Student: What is the target, and where on it is the site?

Tutor: It is a nucleotidyltransferase domain-containing protein from Pseudanabaena cinerea, possibly just one domain of it. The site spans helices, neighbouring strands and loops.

Student: The target sequence is: MESKVLLQRIKEIVYEIEPTAQIFLYGSRARANARPDSDWDILILVDGVVNPSRRDRLRHQIYEIEWETGEVICSIIRSRQEWNTPRFQQTPFSKSIEKEAILL

The starting 92-residue minibinder is: NKVREKVEELVRLFRRIMKRHLEAAAIEFRETGGGNPRDIEEFFEQVARIIRLLRIRFIRRVRRILEDDGDDDDEEDEEEIEEIIEEFLRAQ

Predicted starting complex, target first:
């Protein structure tokens, strides 16, 4: 499956459940140095509290894409409010996102 | 055996997906600070849910393979499915 088609499919599935989400691609696919078998690294920011049920709903849909396509899609789901706190913004992960992530 | 080859490919995909999702959960845990007992409990609950959900989907995909390429004898196919699943998941 072409990268653009896969990413569009991810966007559609996420927006269906979380219409206000922000979706970032990061990692080797964002840096343009991915191998053909590289994973897809996705950060999803949603408004409000991220509880286990909310996280599972998104992950169920992403799993369906993985099994359909044979692609591995690693997702991290965060509250936008928590993400914007100094605690999270000071982490190496947040700095990596700021440096390389692509808003989908 | 084509059925076995397809199941082995699916096991490799399952291991990749499992590994990456558990790594993502670890990143999420580390980034929350992870110091109090409640955060630790939530992390292990998340890990358990990831494992359970992925195993359910893996089993479903194995059954689909056996239905498409397996013997017409459904009882033998189900027993074979369980053995294949137990063998590969036991290595986890």
């Amino acid at each position: 499956m072409e990268s653009k088609v896969l990413l569009q499919r991810i966007k559609e599935i996420v927006y269906e459940i979380e219409p206000t989400a922000q979706i970032f691609l990061y990692g080797s696919r964002a840096r343009a140095n991915a191998r053909p078998d590289s994973d897809w690294d996705i950060l999803i920011l949603v408004d409000g509290v991220v509880n286990p049920s909310r996280r599972d709903r998104l992950r169920h849909q992403i799993y369906e894409i993985e099994w359909e396509t044979g692609e591995v899609i690693c997702s991290i789901i965060r509250s936008r409010q928590e993400w914007n706190t100094p605690r999270f913004q000071q982490t190496p992960f947040s700095k990596s996102i700021e440096k390389e992530a692509i808003l989908l | 055996n084509k059925v076995r080859e397809k199941v082995e490919e699916l096991v490799r995909l399952f291991r990749r997906i499992m590994k990456r999702h558990l790594e993502a959960a670890a990143i999420e845990f580390r980034e929350t600070g992870g110091g109090n007992p409640r955060d630790i409990e939530e992390f292990f609950e998340q890990v358990a849910r990831i494992i359970r959900l992925l195993r359910i989907r893996f089993i479903r995909r194995v059954r689909r393979i056996l239905e498409d390429d397996g013997d017409d004898d459904d009882e033998e196919d189900e027993e074979e499915i369980e053995e294949i699943i137990e063998e590969f998941l036991r290595a986890q």

How do we compare candidates?

Tutor: Each carries binder mutations and is compared with the template, the best design so far. All structures, gains, losses and ties are computed estimates, not measurements. The first template has no reliably predicted pose.

Student: Would you keep the I27T candidate or drop it?

Tutor: Either way; predicted binding doesn't shift, so the template stays. The small, polar threonine in the binder's first helix finds no lasting contact with the target.

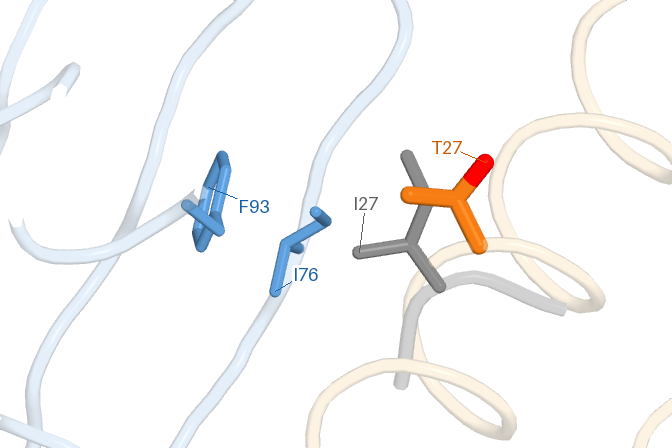
I27T near target I76 and F93, with the old side chain gray, the new one orange and target residues blue. Throughout, dashed lines are the polar contacts of just the one model drawn; the text counts only contacts that most of the models share.

Student: State whether A24K is favourable or unfavourable for binding.

Tutor: Favourable in the prediction, and it becomes the template. Where alanine gave no dependable pose, lysine reaches from the first helix to form a salt bridge with target D41 and lie against target D39 and C74. A long, positive side chain plausibly anchors the binder at this acidic patch.

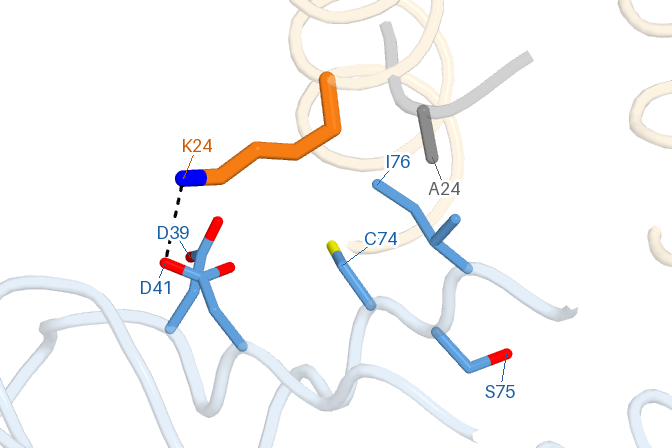
A24K with target D39, D41 and C74.

Student: I'm worried R16K might wreck binding. Should I be?

Tutor: No, it seems to leave predicted binding alone. Both residues, in the first helix, hydrogen-bond to the backbone of target G70 and rest against target V72. Either long, basic side chain apparently serves, and the template retains arginine.

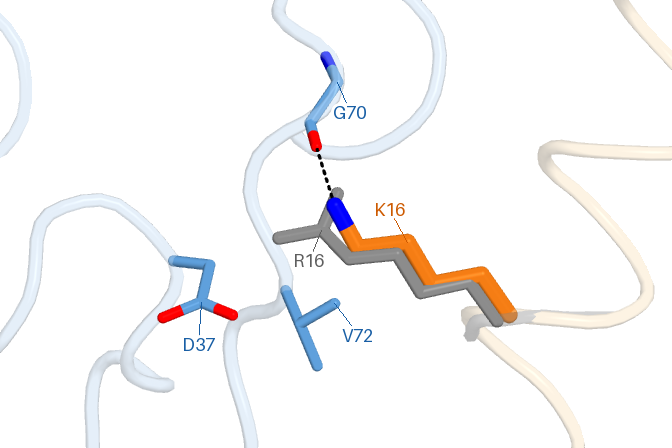
R16K with target G70 and V72.

Student: Tell me plainly whether H21N helps or harms binding.

Tutor: It harms predicted binding greatly. Binder H21, in the first helix, sits against target Y63, E66 and C74 and hydrogen-bonds to E66. With asparagine, no reliable pose remains. Asparagine can hydrogen-bond too, so the ring's shape and reach probably matter. H21 stays.

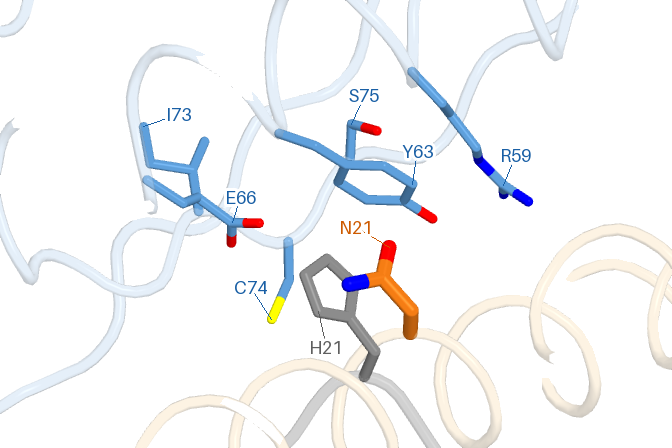
H21N with target Y63, E66 and C74.

Student: Is this a worse binder after L54F than the template is?

Tutor: Yes, it is predicted to bind worse, so we drop it. Both side chains touch target Y63 from the second helix. Binder H21 gains a hydrogen bond to the target's I73 backbone, but binder I17 loses contact with target W67. The bulkier ring may disturb how the helices sit.

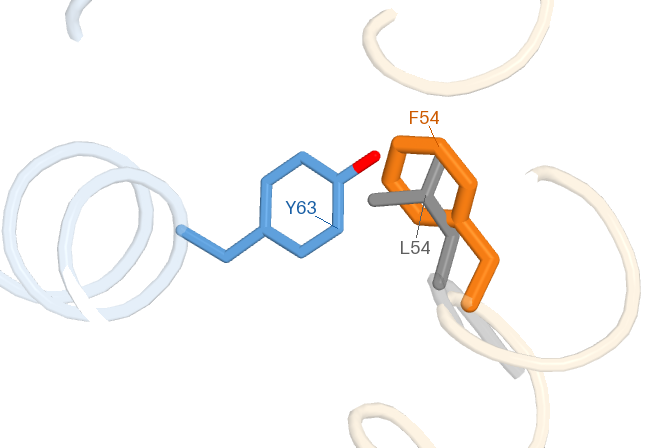
L54F with target Y63.

Student: Would you keep or drop R61H?

Tutor: Either way; computed binding holds steady, and the template is unchanged. In the second helix, histidine replaces a salt bridge to target E64 with a hydrogen bond and still lies against target W67, though binder I17 loses its W67 contact. A full positive charge seems dispensable here.

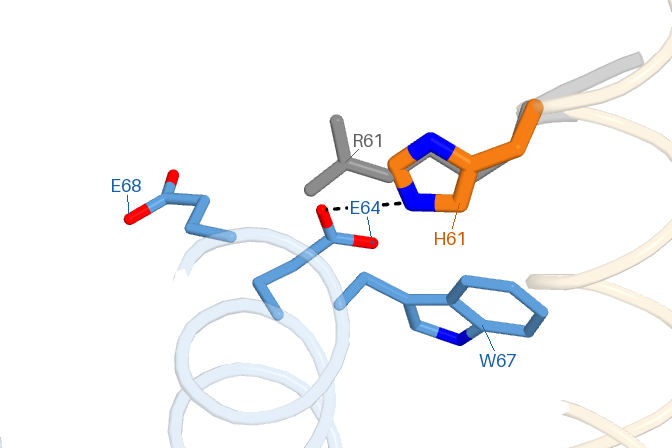
R61H with target E64 and W67.

Student: Is L54V favourable or unfavourable?

Tutor: Unfavourable, by the prediction. Valine still touches target Y63, while binder R16 loses its hydrogen bond to the target's G70 backbone. Since both a larger and a smaller residue do worse, I infer that this position prefers roughly leucine's size. We keep leucine.

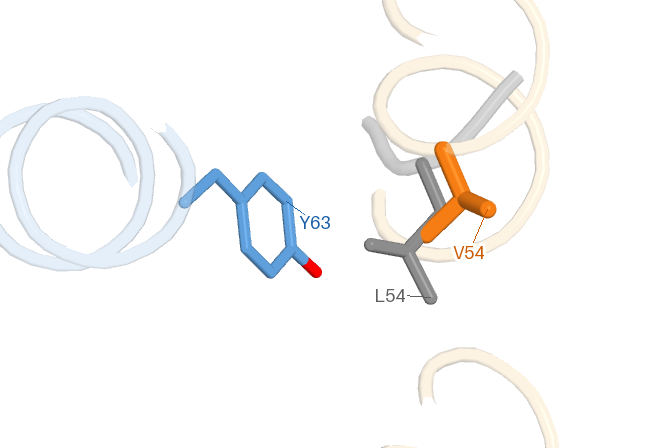
L54V with target Y63.

Student: Should I worry that L10E/L13A/I17L might wreck binding?

Tutor: Yes, binding is predicted to worsen sharply, with no dependable pose, so we discard it. All three original first-helix residues touch target W67; L13 also meets target G70, and I17 target E66. Adding charge, removing bulk and changing branching probably spoil this greasy surface, but we can't apportion the blame.

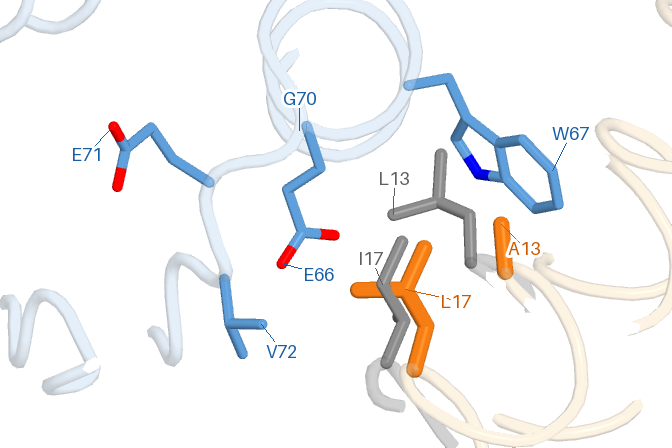
I17L and L13A with target E66, W67 and G70.

Student: Plainly, does R57S help or harm?

Tutor: It helps greatly in the prediction and becomes the template. Arginine, in the second helix, touched target H60, Y63, E64 and W67, with a hydrogen bond to H60 and a salt bridge to E64. Serine keeps the Y63 and W67 contacts and hydrogen-bonds to W67.

Student: How can fewer contacts be better?

Tutor: A small residue may let the helix settle closer. Binder L54 now reaches target W67, and binder R64 pairs with target E64. Binder H21 gains a hydrogen bond to the target's I73 backbone, though it no longer packs against target E66.

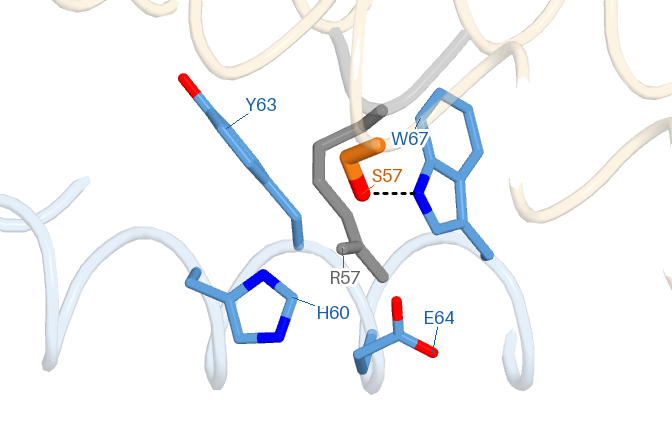
R57S with target H60, Y63, E64 and W67.

Student: Does G34A make a worse binder than the template?

Tutor: No, it is predicted to bind about the same. This binder loop glycine only grazes target R87, and alanine makes no persistent contact. The position seems peripheral, and the template stands.

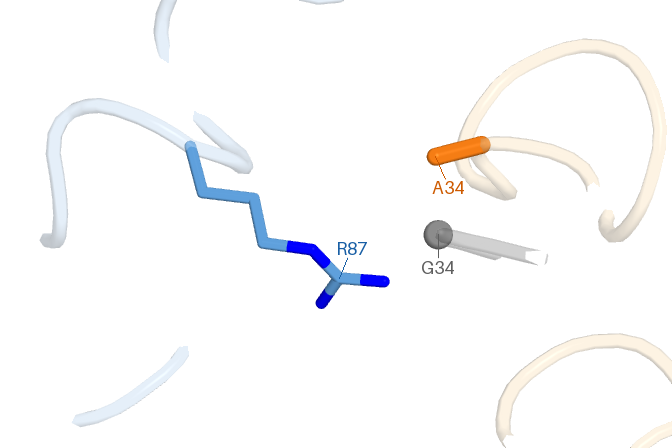
G34A with target R87.

Student: Would you keep or drop E28P?

Tutor: Drop it; predicted binding suffers. Glutamate lay against target I76 and formed a salt bridge with target R78, whereas proline only touches R78. Binder T32 loses its hydrogen bond to R78, and binder L53 its contacts with target R59 and H60. Proline lacks a backbone NH and may distort the first helix.

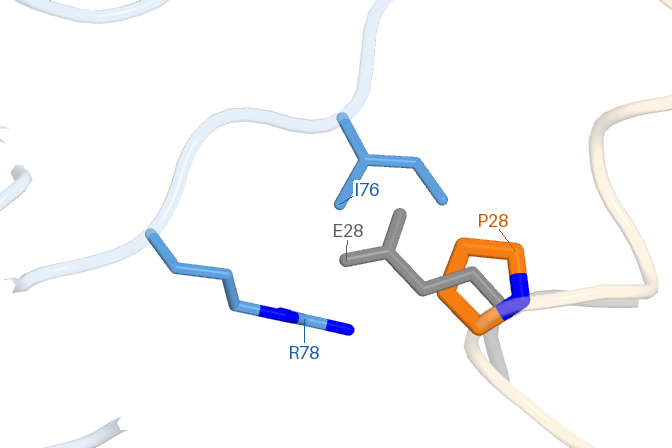
E28P with target I76 and R78.

Student: State whether F58Y is favourable or unfavourable.

Tutor: Strongly unfavourable in the prediction, so F58 stays. Either ring meets target W67 from the second helix, though binder H21 loses its bond to the target's I73 backbone. The contacts hardly explain so large a drop; perhaps the added hydroxyl fits poorly in nonpolar surroundings.

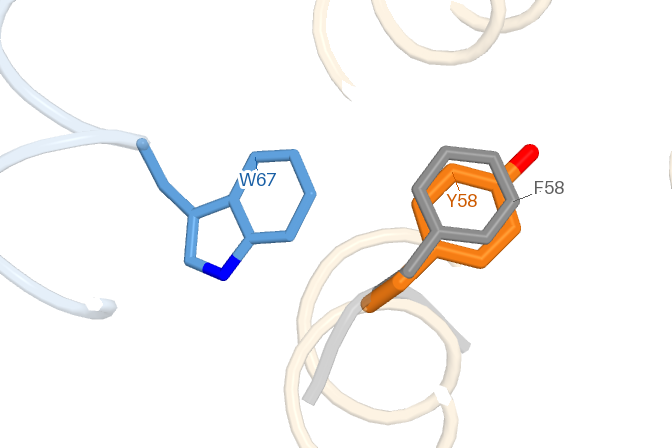
F58Y with target W67.

Student: I'm worried about S57T. Should I be?

Tutor: No, predicted binding seems unaffected. Threonine preserves the contact and hydrogen bond with target W67 and touches target H60 instead of Y63, while binder L54 loses W67. Either small hydroxyl residue appears to fit, and the template keeps serine.

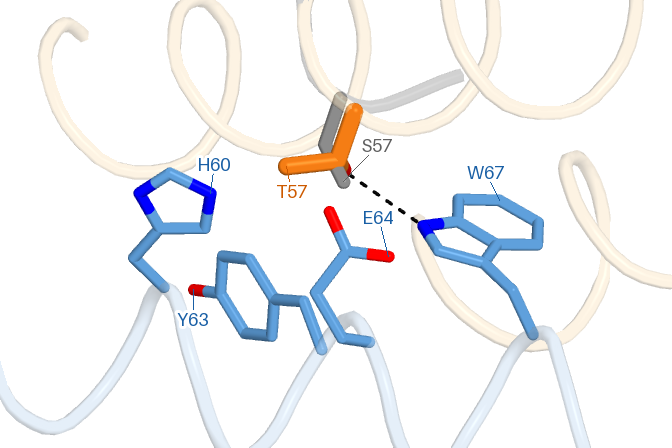
S57T with target H60, Y63 and W67.

Student: Tell me plainly whether L10W helps or harms.

Tutor: It harms predicted binding, so leucine stays. Leucine touches target W67, but tryptophan makes no stable target contact. Binder R61 gains a salt bridge to target E68, yet binder H21, T32 and I50 lose contacts with target I73, F88 and R59, respectively. The large ring probably cannot fit leucine's space.

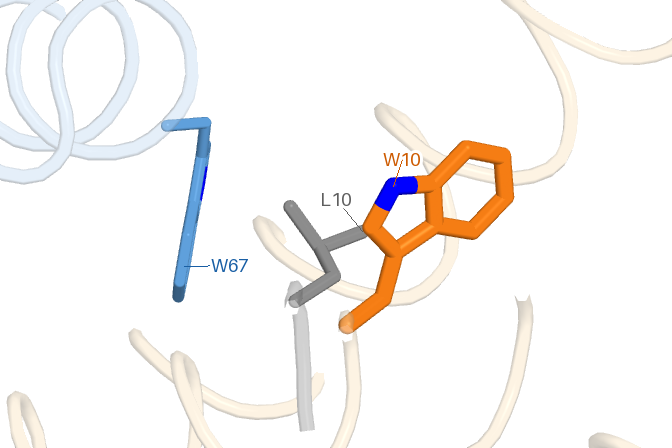
L10W with target W67.

Student: Is the binder worse after R20K/E28R/R49K?

Tutor: Yes, it is predicted to bind far worse, and we drop it. At binder position 20, lysine keeps target V72 but loses the salt bridge to target D39. R28 keeps target I76 and hydrogen-bonds to target Y26, but loses the bridge to target R78. In the second helix, K49 gives up target P52 and the bridge to D56, and sits near the target's similarly charged R55. Losing these charge pairs plausibly hurts, though no single mutation is isolated.

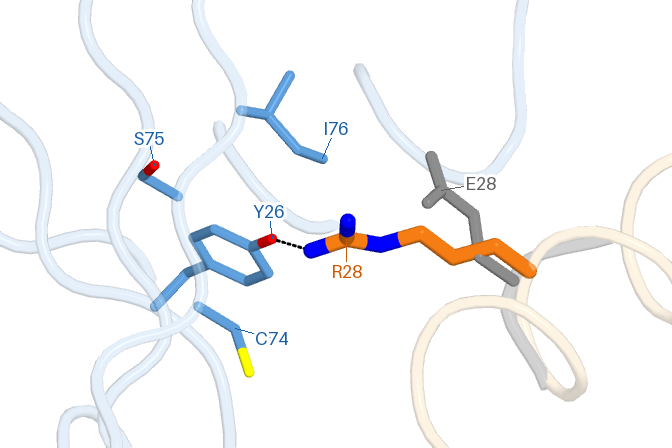
E28R with target Y26 and I76, the old binder laid onto the new pose.

Student: Would you keep or drop R61H on the present template?

Tutor: Either way; predicted binding again doesn't shift. Histidine stays against target W67, this time with no bond to target E64 replacing the salt bridge. That bridge apparently adds little. The template keeps arginine.

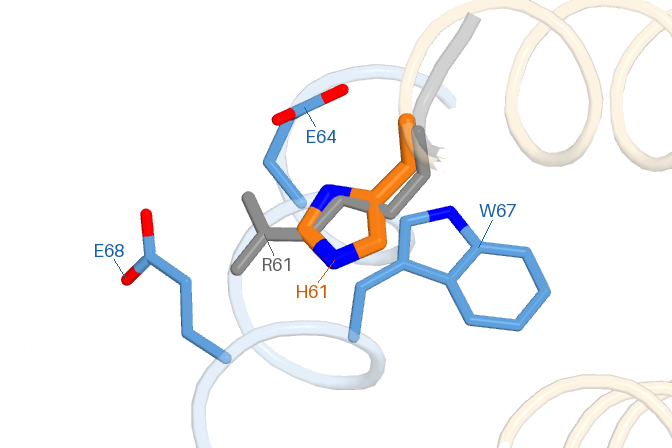
R61H with target E64 and W67.

Student: Is E28F/L53G/L54I favourable or unfavourable?

Tutor: Favourable in the prediction, and all three enter the template. F28 trades the salt bridge for packing against target I76, R78, F88 and F93, a largely nonpolar patch suited to an aromatic ring. In the second helix, L53 touched target D56, R59, H60 and Y63, while glycine only brushes Y63. I54, the same size as leucine, keeps target Y63 and W67. Binder K24 also gains a salt bridge to target D39. F28 is a tempting explanation, but the credit belongs to the set.

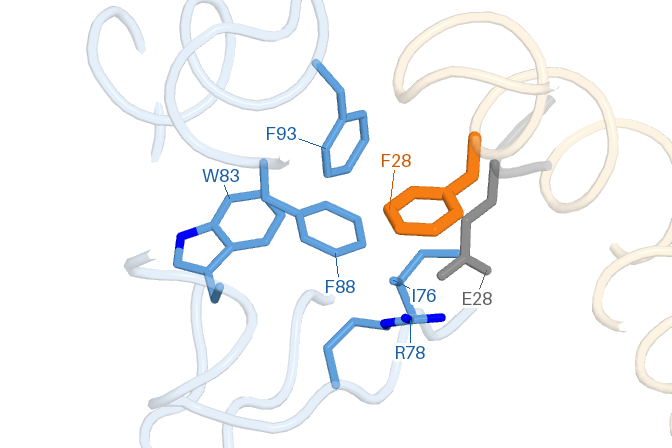
E28F with target I76, R78, F88 and F93.

Student: Might R30L/F43Y/R60E wreck binding?

Tutor: No, it seems to leave predicted binding alone, so the template stays. Binder positions 30 and 43 have no lasting target contact before or after. In the second helix, R60 only skimmed target H60; glutamate hydrogen-bonds to it but sits near the target's negative E64. Those effects may cancel.

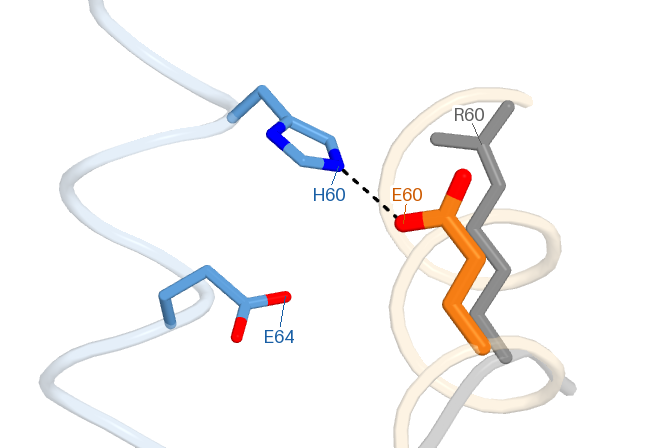
R60E with target H60 and E64.

Student: Which design is best overall?

Tutor: The one carrying A24K/E28F/L53G/L54I/R57S. It is predicted to bind far better than the start, with a confidently modelled interface.

Its sequence is: NKVREKVEELVRLFRRIMKRHLEKAAIFFRETGGGNPRDIEEFFEQVARIIRGIRISFIRRVRRILEDDGDDDDEEDEEEIEEIIEEFLRAQ

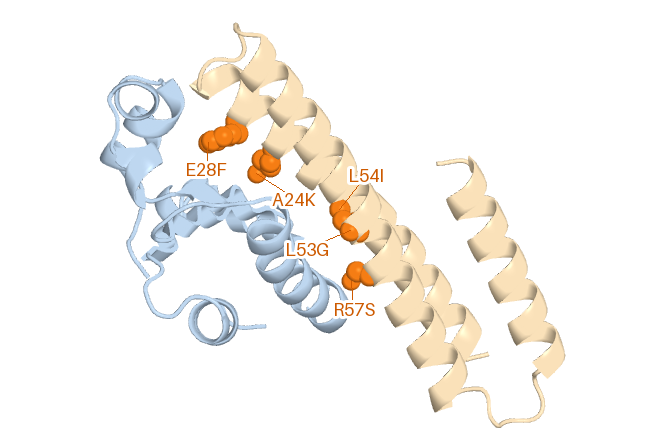
The final complex, with the target pale blue, the binder pale orange and side chains that differ from the start as orange spheres.

Student: What does this target want from a binder?

Tutor: The predictions favour a fitted nonpolar surface around target W67, supplied by binder L10, L13, F14, I17, I54 and F58. They favour a leucine-sized residue at binder position 54 and a small hydroxyl residue at 57, both by target Y63 and W67. Binder H21 appears essential, fitting among target Y63, E66, I73 and C74.

The best model also places positive binder residues at acidic target sites: K24 at D39 and D41, R20 at D39, and R49 at D56. Binder F28 covers the target's I76, F88 and F93 patch, though it was only tried alongside other mutations. Binder positions 16 and 61 tolerate the swaps tried.

The predictions argue against oversized rings at binder positions 10 and 54, valine at 54, tyrosine at 58, asparagine at 21, proline at 28 and a long arginine at 57. They also disfavour disrupting the nonpolar surface or several salt bridges at once.